# Side-chain preferences of a minibinder against a bacterial DNA-binding protein

The target was a DNA-binding protein from the Bacteroidota/Chlorobiota group, or possibly one domain of it: MQEQKTDCRKIQYKKVTFEHKLFVIAQITNGQISVNYAAKKYGISKSSINYWIKKYATLAQNIKQMSKDNEIKKLKEKIEELEFVKDFQQDIIADMEIITGTNLSKKYLPKTLAKEIAKKKVNRLK

The starting design was a minibinder of 93 residues: GVIDDLRAQQDRAVADLDELQEALARKYGDPEGAAKLRELFRSLKSQLRAGVADAIRIAREHPGDVDRVAHARRMVAAFIDTALSILERILAR

Predicted starting complex, target first:
């Protein structure tokens, strides 16, 4: 009974690996969970978590920055896609307005977008 | 694979553009308008082929870069969807 209880406790205590420490710290530094919540969820003392944060402060900051950098990269790709779509839509509309002799953008689009299309039409006629 | 899919996508898009060109020419087809319409569709198909060729190049040069290949495929799809959507709406007027 006592040896089995001691073995279970030693096994649980030994399962805190370096990778697990980094995983816990990253969630805290990313703002996903609090130190209190992490302590309850992972069964680790607050003092151990705070010691890890202090000991690995630079590494924890780098993990947080890496997650933000990945999000920024994804957002930049999305902006690029949206900008391509917008510019291409305006090109097609400008060409078709010249072909059809119509002014669809002025009739159906906000004033600022209609002005952008009007500029593209002027450039095509030069 | 990805390359075969891109080529099939190009063939379907060219066929759809050709159909739209014929339909628009029937609707807006005075001689000057028809010439400008031919010029527009020639340019659209040229741009489509260039975009597909670039996506194929990326898939060949970076086959393990799943994100980069997926991005290239999304750009081809965005080109096709944008062109067909706008031209179909104009035809429907």
């Amino acid at each position: 009974m006592q040896e089995q209880k001691t073995d279970c406790r030693k096994i649980q205590y030994k399962k805190v690996t370096f990778e697990h420490k980094l995983f816990v710290i990253a969630q805290i530094t990313n703002g996903q969970i609090s130190v209190n919540y992490a302590a309850k969820k992972y069964g680790i003392s607050k003092s151990s978590i705070n010691y890890w944060i202090k000991k690995y402060a630079t590494l924890a900051q780098n993990i947080k920055q890496m997650s933000k950098d990945n999000e920024i990269k994804k957002l930049k790709e999305k902006i690029e896609e949206l900008e391509f779509v917008k510019d291409f839509q305006q090109d097609i509309i400008a060409d078709m307005e010249i072909i059809t002799g119509t002014n669809l953008s002025k009739k159906y689009l906000p004033k600022t977008l209609a002005k952008e299309i009007a500029k593209k039409k002027v450039n095509r006629l030069k | 694979g990805v390359i075969d899919d891109l080529r099939a996508q190009q063939d379907r898009a060219v066929a759809d553009l050709d159909e739209l060109q014929e339909a628009l020419a029937r609707k807006y087809g005075d001689p000057e308008g028809a010439a400008k319409l031919r010029e527009l569709f020639r340019s659209l198909k040229s741009q489509l082929r260039a975009g597909v060729a670039d996506a194929i190049r990326i898939a060949r040069e970076h086959p393990g870069d799943v994100d980069r290949v997926a991005h290239a495929r999304r750009m081809v799809a965005a080109f096709i969807d944008t062109a067909l959507s706008i031209l179909e709406r104009i035809l429907a007027r």

The site ran along a largely helical stretch of the target, from Glu81 past the aromatic pair Phe84 and Phe88 to Ile92, Met96, Ile99 and Thr100, with Tyr108 beyond. The binder's third helix followed most of this surface, while its first and second helices gathered mainly around target Met96, Ile99 and Thr100.

All structures and changes in binding described here were computed, not measured. Each variant carried one swap and was ranked against the working design, meaning the best sequence up to that point.

## The third helix along the aromatic pair

When phenylalanine in place of binder Ala78 was modeled, the complex with the target was destabilized. The alanine, on the third helix, had only grazed target Phe84 and Val85, whereas the ring lay against target Glu81 and Val85. A bulky, nonpolar group may have fitted poorly so close to the target helix and its glutamate. The starting sequence remained the working design.

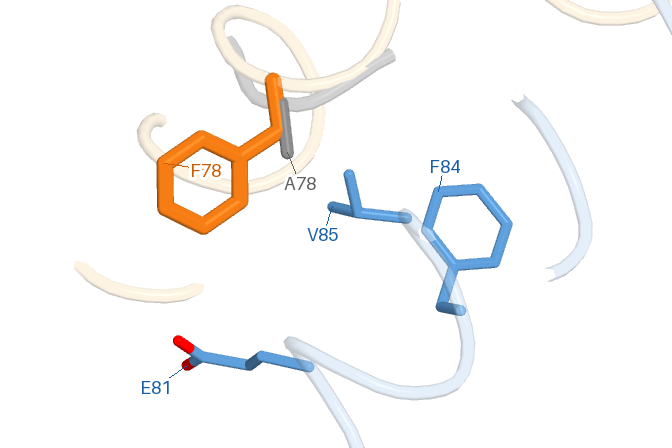
Phenylalanine (orange) in place of binder Ala78 (gray), with target Glu81, Phe84 and Val85 in blue. Only one of the repeated predictions is pictured each time, with dashes for its possible hydrogen bonds; the description keeps to bonds found in a majority of the models.

For isoleucine in place of binder Thr82, the prediction was a large loss in affinity. The threonine had rested against target Phe88 and Gln89, but the variant could not be placed reliably on the target, so its contacts were unknown. Both side chains branch at the beta carbon, and the greater bulk of isoleucine may have been too much for a closely packed position.

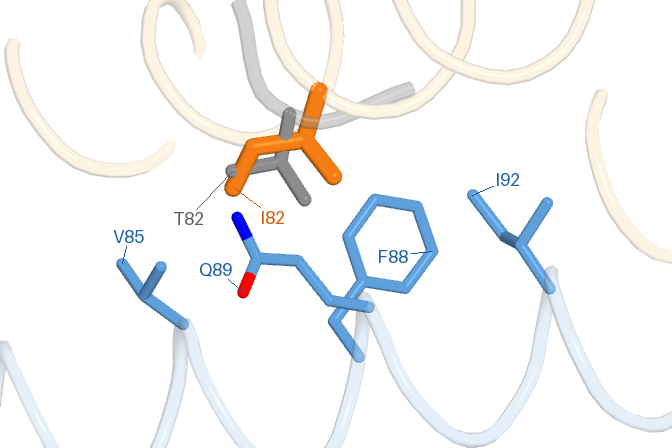
Isoleucine in place of binder Thr82, with target Val85, Phe88, Gln89 and Ile92.

In the presence of alanine in place of binder Ile86, predicted binding appeared diminished. The isoleucine had spanned target Gln89, Ile92 and Ile93, of which alanine reached only Ile92. Farther along the interface, the salt bridge between binder Arg74 and target Glu81 also disappeared. A lone methyl group probably left this part of the interface underfilled.

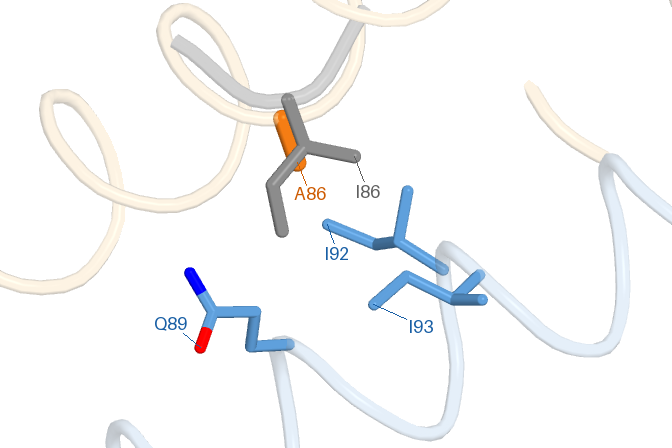
Alanine in place of binder Ile86, with target Gln89, Ile92 and Ile93.

The next design put glycine in place of binder Met75, which greatly worsened predicted binding. Methionine had lain across target Glu81 and Phe84, and with glycine no trustworthy bound arrangement emerged. Glycine removes the side chain and also favors helix unwinding, so lost packing and a less stable third helix were both plausible causes.

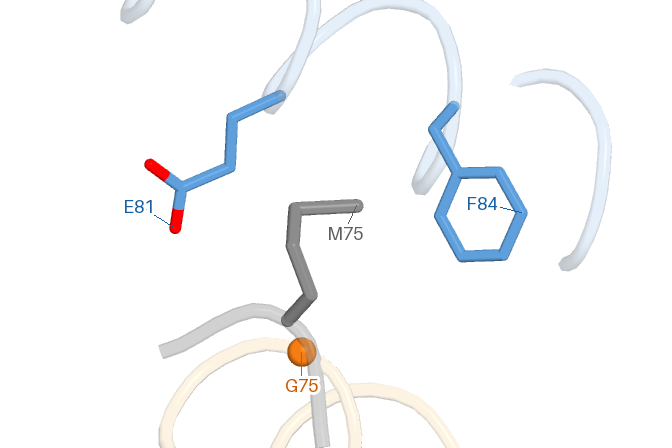
Glycine in place of binder Met75, with target Glu81 and Phe84.

## The second helix

When tyrosine in place of binder Leu44 was modeled, the complex was stabilized. Leucine had touched target Phe88. Tyrosine kept that contact, reached target Ile92 and formed a hydrogen bond with target Asp95, although binder Leu40 drew away from target Ile99. A ring tipped with a hydroxyl seemed well suited to a place where nonpolar surface bordered a carboxylate. This variant became the working design.

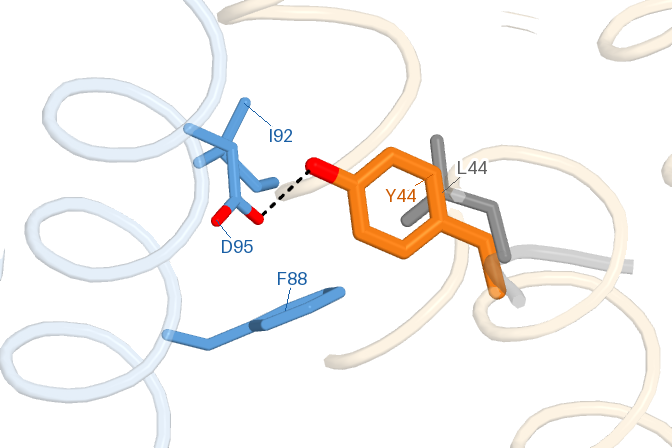
Tyrosine in place of binder Leu44, with target Phe88, Ile92 and Asp95.

For isoleucine in place of binder Gly33, the calculation pointed to a gain in affinity. Glycine had scarcely reached target Ile99, while isoleucine settled against target Thr100. Elsewhere, binder Leu40 regained target Ile99 and binder Ile90 met target Leu104. The new side chain may have filled a gap at the edge of the site, steadied the second helix, or both. It was carried forward with Tyr44.

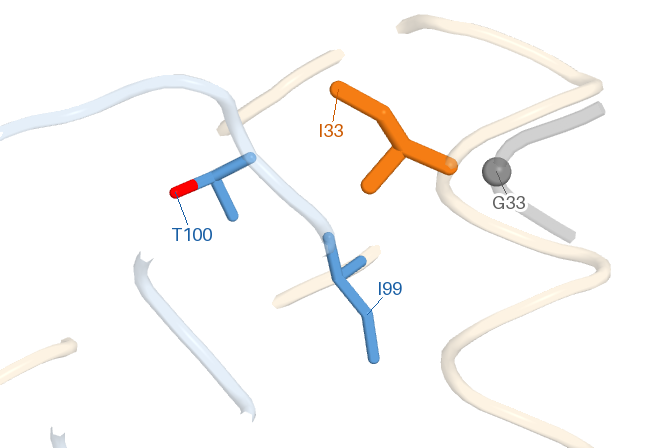
Isoleucine in place of binder Gly33, with target Ile99 and Thr100.

## The center of the third helix

With alanine in place of binder Thr82, predicted binding appeared unaffected. Alanine retained target Phe88 and Gln89, added Val85 and made a backbone hydrogen bond to Gln89. Binder Ile86 gained target Ile93, but binder Tyr44 and Ala78 lost target Phe88 and Phe84, respectively. Set beside the isoleucine result, this suggested that small size mattered more here than the hydroxyl. The working design kept threonine.

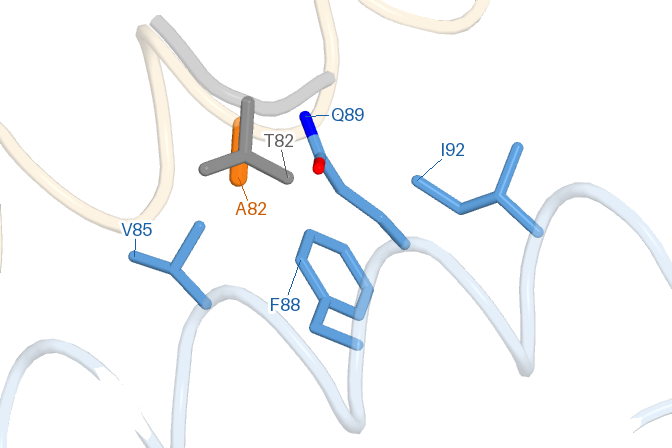
Alanine in place of binder Thr82, with target Val85, Phe88, Gln89 and Ile92.

Another design placed threonine at the position of binder Ile86, which left computed binding about where it was. Both residues lay against target Gln89 and Ile92. Unlike alanine, threonine shares the branched shape of isoleucine, which may have preserved enough packing despite its greater polarity. The swap was not adopted.

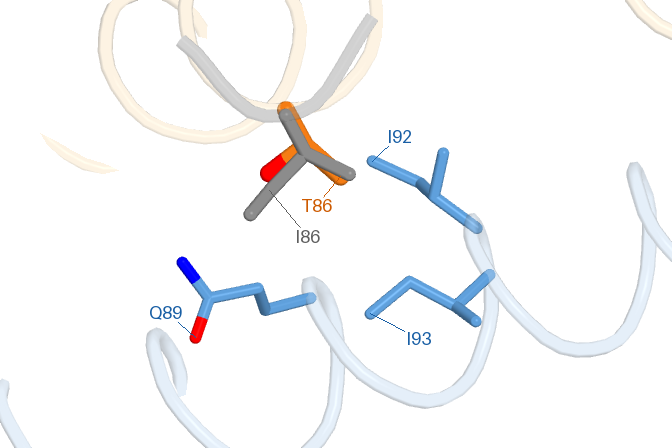
Threonine in place of binder Ile86, with target Gln89, Ile92 and Ile93.

When isoleucine in place of binder Phe79 was modeled, the complex was destabilized. Phenylalanine had bridged target Phe84 and Phe88, but isoleucine reached only Phe84. Binder Gln47 came into contact with target Phe88, and binder Ile33 lost target Thr100. The shorter, branched side chain apparently could not replace a broad ring between the two target aromatics, and Phe79 was retained.

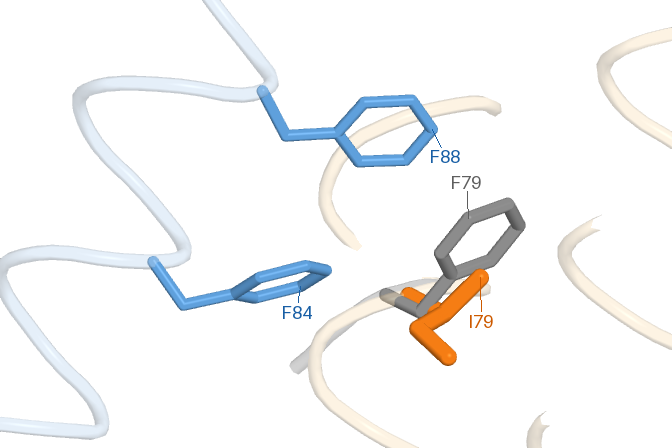
Isoleucine in place of binder Phe79, with target Phe84 and Phe88.

## The binder's C-terminal end

For phenylalanine in place of binder Ile90, the prediction was no real difference in affinity. The ring kept the isoleucine's contacts with target Met96 and Leu104 and extended to Ile93 and Glu97, while binder Ile33 parted from target Thr100. These changes may have offset one another. The end of the third helix seemed to have room for the larger residue, but Ile90 stayed.

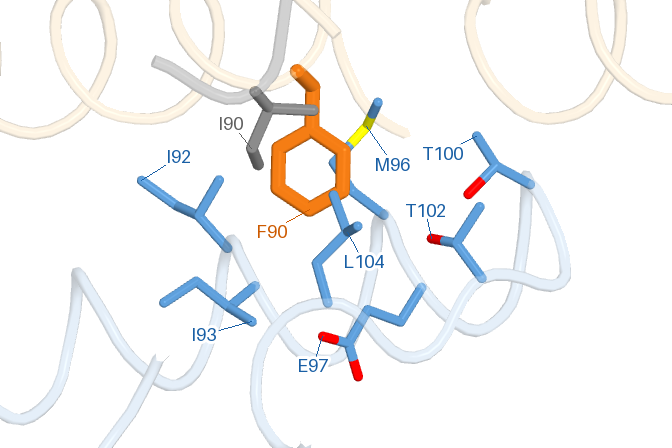
Phenylalanine in place of binder Ile90, with target residues including Ile93, Met96, Glu97 and Leu104.

In the presence of glutamine in place of binder Arg93, modeled binding appeared unchanged. Arginine, in the terminal loop, had leaned on target Tyr108. Glutamine did the same and added a hydrogen bond to it, while binder Ile33 again lost target Thr100. A hydrogen bond at a chain end probably competes with water and so contributes little. The swap was set aside.

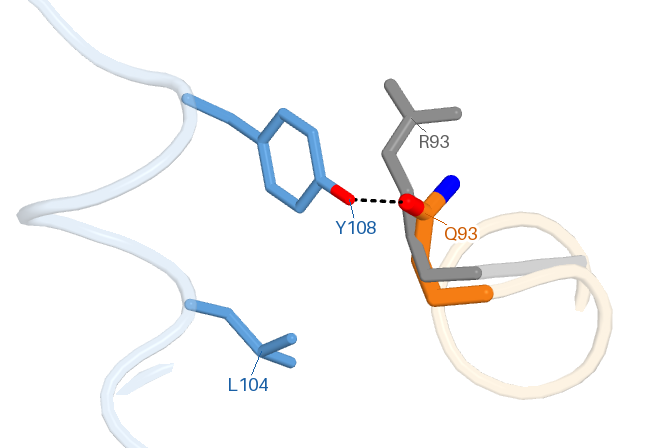
Glutamine in place of binder Arg93, with target Leu104 and Tyr108.

A related design had tyrosine in place of binder Arg93, which also left predicted binding alone. Tyrosine touched target Leu104 as well as Tyr108. Charged, neutral polar and aromatic side chains thus ranked alike, suggesting that this part of the target was fairly indifferent to the binder's terminal residue. Arginine remained.

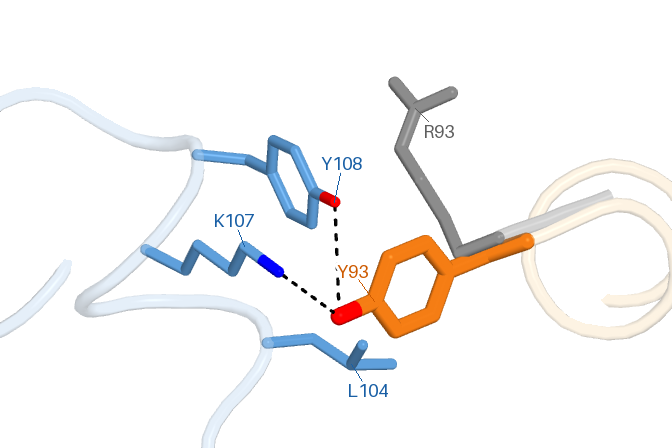
Tyrosine in place of binder Arg93, with target Leu104, Lys107 and Tyr108.

## Either side of target Met96

When phenylalanine in place of binder Leu40 was modeled, the complex was strongly destabilized. Leucine, on the second helix, had lain against target Asp95 and Ile99. The ring added target Met96, and binder Ile86 gained target Ile93. However, binder Tyr44 lost its hydrogen bond to target Asp95, and binder Ala78 lost target Phe84. The larger residue may have crowded Asp95 and shifted the surrounding fit, so Leu40 was kept.

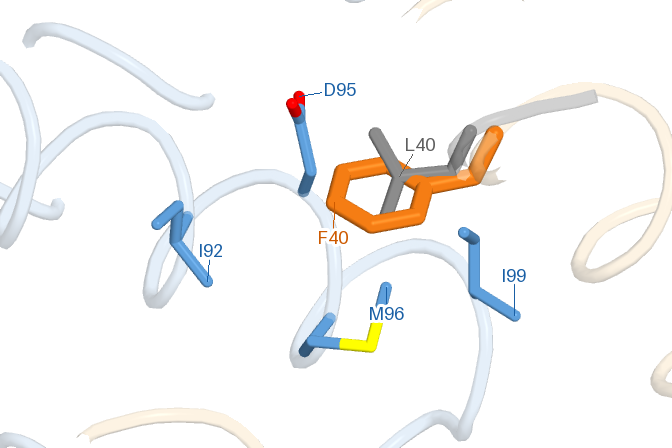
Phenylalanine in place of binder Leu40, with target Ile92, Asp95, Met96 and Ile99.

For tryptophan in place of binder Arg89, the calculation indicated a gain in affinity. The arginine, late in the third helix, had made no lasting contact with the target. Tryptophan nestled among target Ile93, Leu104, Tyr108 and Leu109, and binder Ile86 also picked up target Ile93. The broad indole probably covered a hydrophobic patch that a flexible, charged side chain had left unused. Trp89 joined Ile33 and Tyr44 in the working design.

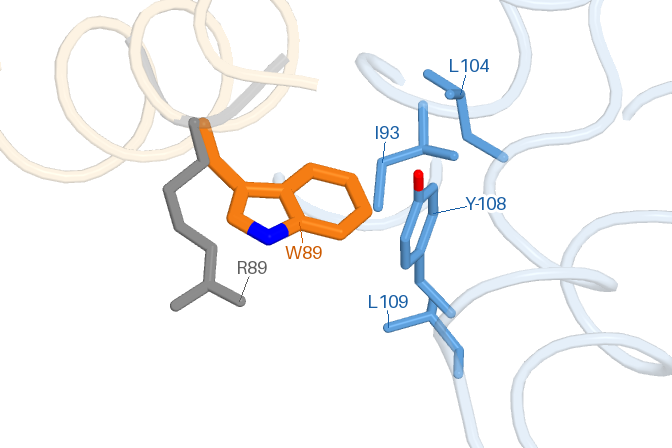
Tryptophan in place of binder Arg89, with target Ile93, Leu104, Tyr108 and Leu109.

## From target Thr100 back to Gln89

With histidine in place of binder Tyr28, predicted binding appeared unaffected. From this position on the first helix, either ring rested on target Thr100, and in the variant binder Ile90 also reached target Ile93. The smaller, more polar ring seemed sufficient for this peripheral contact, but it offered no advantage and was not carried forward.

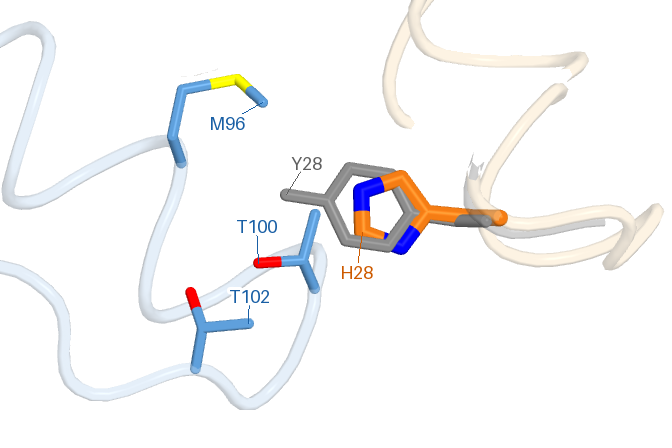
Histidine in place of binder Tyr28, with target Met96, Thr100 and Thr102.

On the second helix, a design with leucine in place of binder Ile33 left computed binding much the same. Leucine kept the contact with target Thr100 and added Ile99. The similar ranking of the two isomers suggested that having an aliphatic side chain here mattered more than where it branched. The working design kept isoleucine.

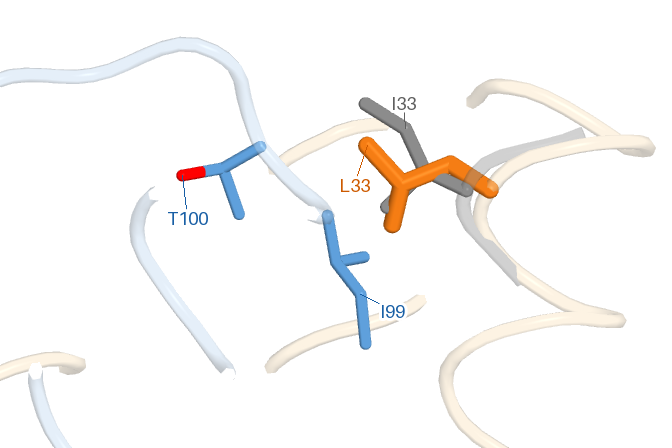
Leucine in place of binder Ile33, with target Ile99 and Thr100.

When threonine in place of binder Ile86 was modeled again, now alongside Trp89, the stability of the complex was essentially unchanged. Threonine matched the isoleucine's contacts with target Gln89, Ile92 and Ile93, while binder Tyr44 gained target Ile92 and binder Ile90 gained target Ile93. The swap was therefore tolerated in both backgrounds, and Ile86 stayed.

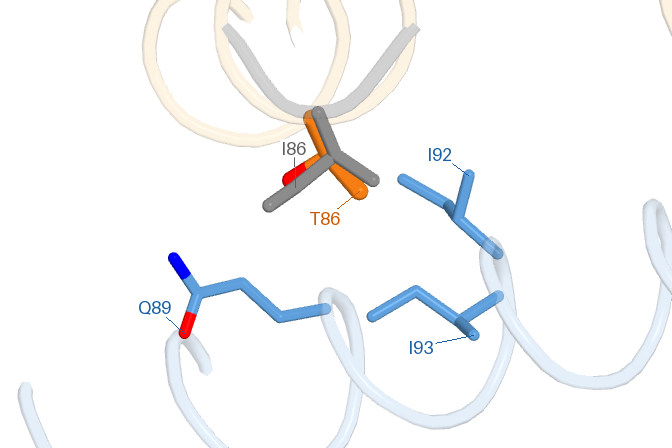
Threonine in place of binder Ile86, shown with target Gln89, Ile92 and Ile93.

## The interface as a whole

The best design combined Ile33, Tyr44 and Trp89, and it ranked far above the start in predicted binding, with a confidently modeled interface. Its sequence was: GVIDDLRAQQDRAVADLDELQEALARKYGDPEIAAKLRELFRSYKSQLRAGVADAIRIAREHPGDVDRVAHARRMVAAFIDTALSILEWILAR

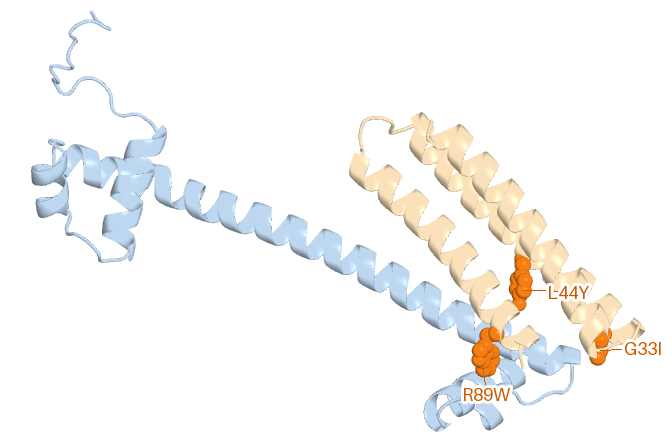
The whole final complex, with the target in pale blue, the binder in pale orange and the side chains that differ from the start as orange spheres.

The predictions favored a largely hydrophobic binder face whose side-chain sizes matched the target helix. Binder Met75 and Phe79 appeared to carry the region around target Phe84 and Phe88, with a long nonpolar chain preferred at the first position and a ring at the second. On the second helix, they favored a tyrosine at 44 within reach of target Asp95, leucine at 40, and isoleucine or leucine at 33 beside target Thr100. At binder position 89, they favored tryptophan over the patch formed by target Ile93, Leu104, Tyr108 and Leu109.

Other contacts in the final model were never varied, so their importance was untested. Binder Leu24, Leu37 and Leu87 surrounded target Met96. At the charged end of the site, binder Asp67 paired with target Lys74, binder His71 hydrogen-bonded to target Glu80, and binder Arg74 formed salt bridges with target Glu77 and Glu81.

Binder positions 28, 90 and 93 accepted the alternatives tried, and position 86 accepted either beta-branched residue tested. Small residues were favored at 78 and 82, namely alanine at the former and threonine or alanine at the latter. The predictions argued against adding bulk at 40, 78 or 82, and against cutting back to glycine at 75, isoleucine at 79 or alanine at 86.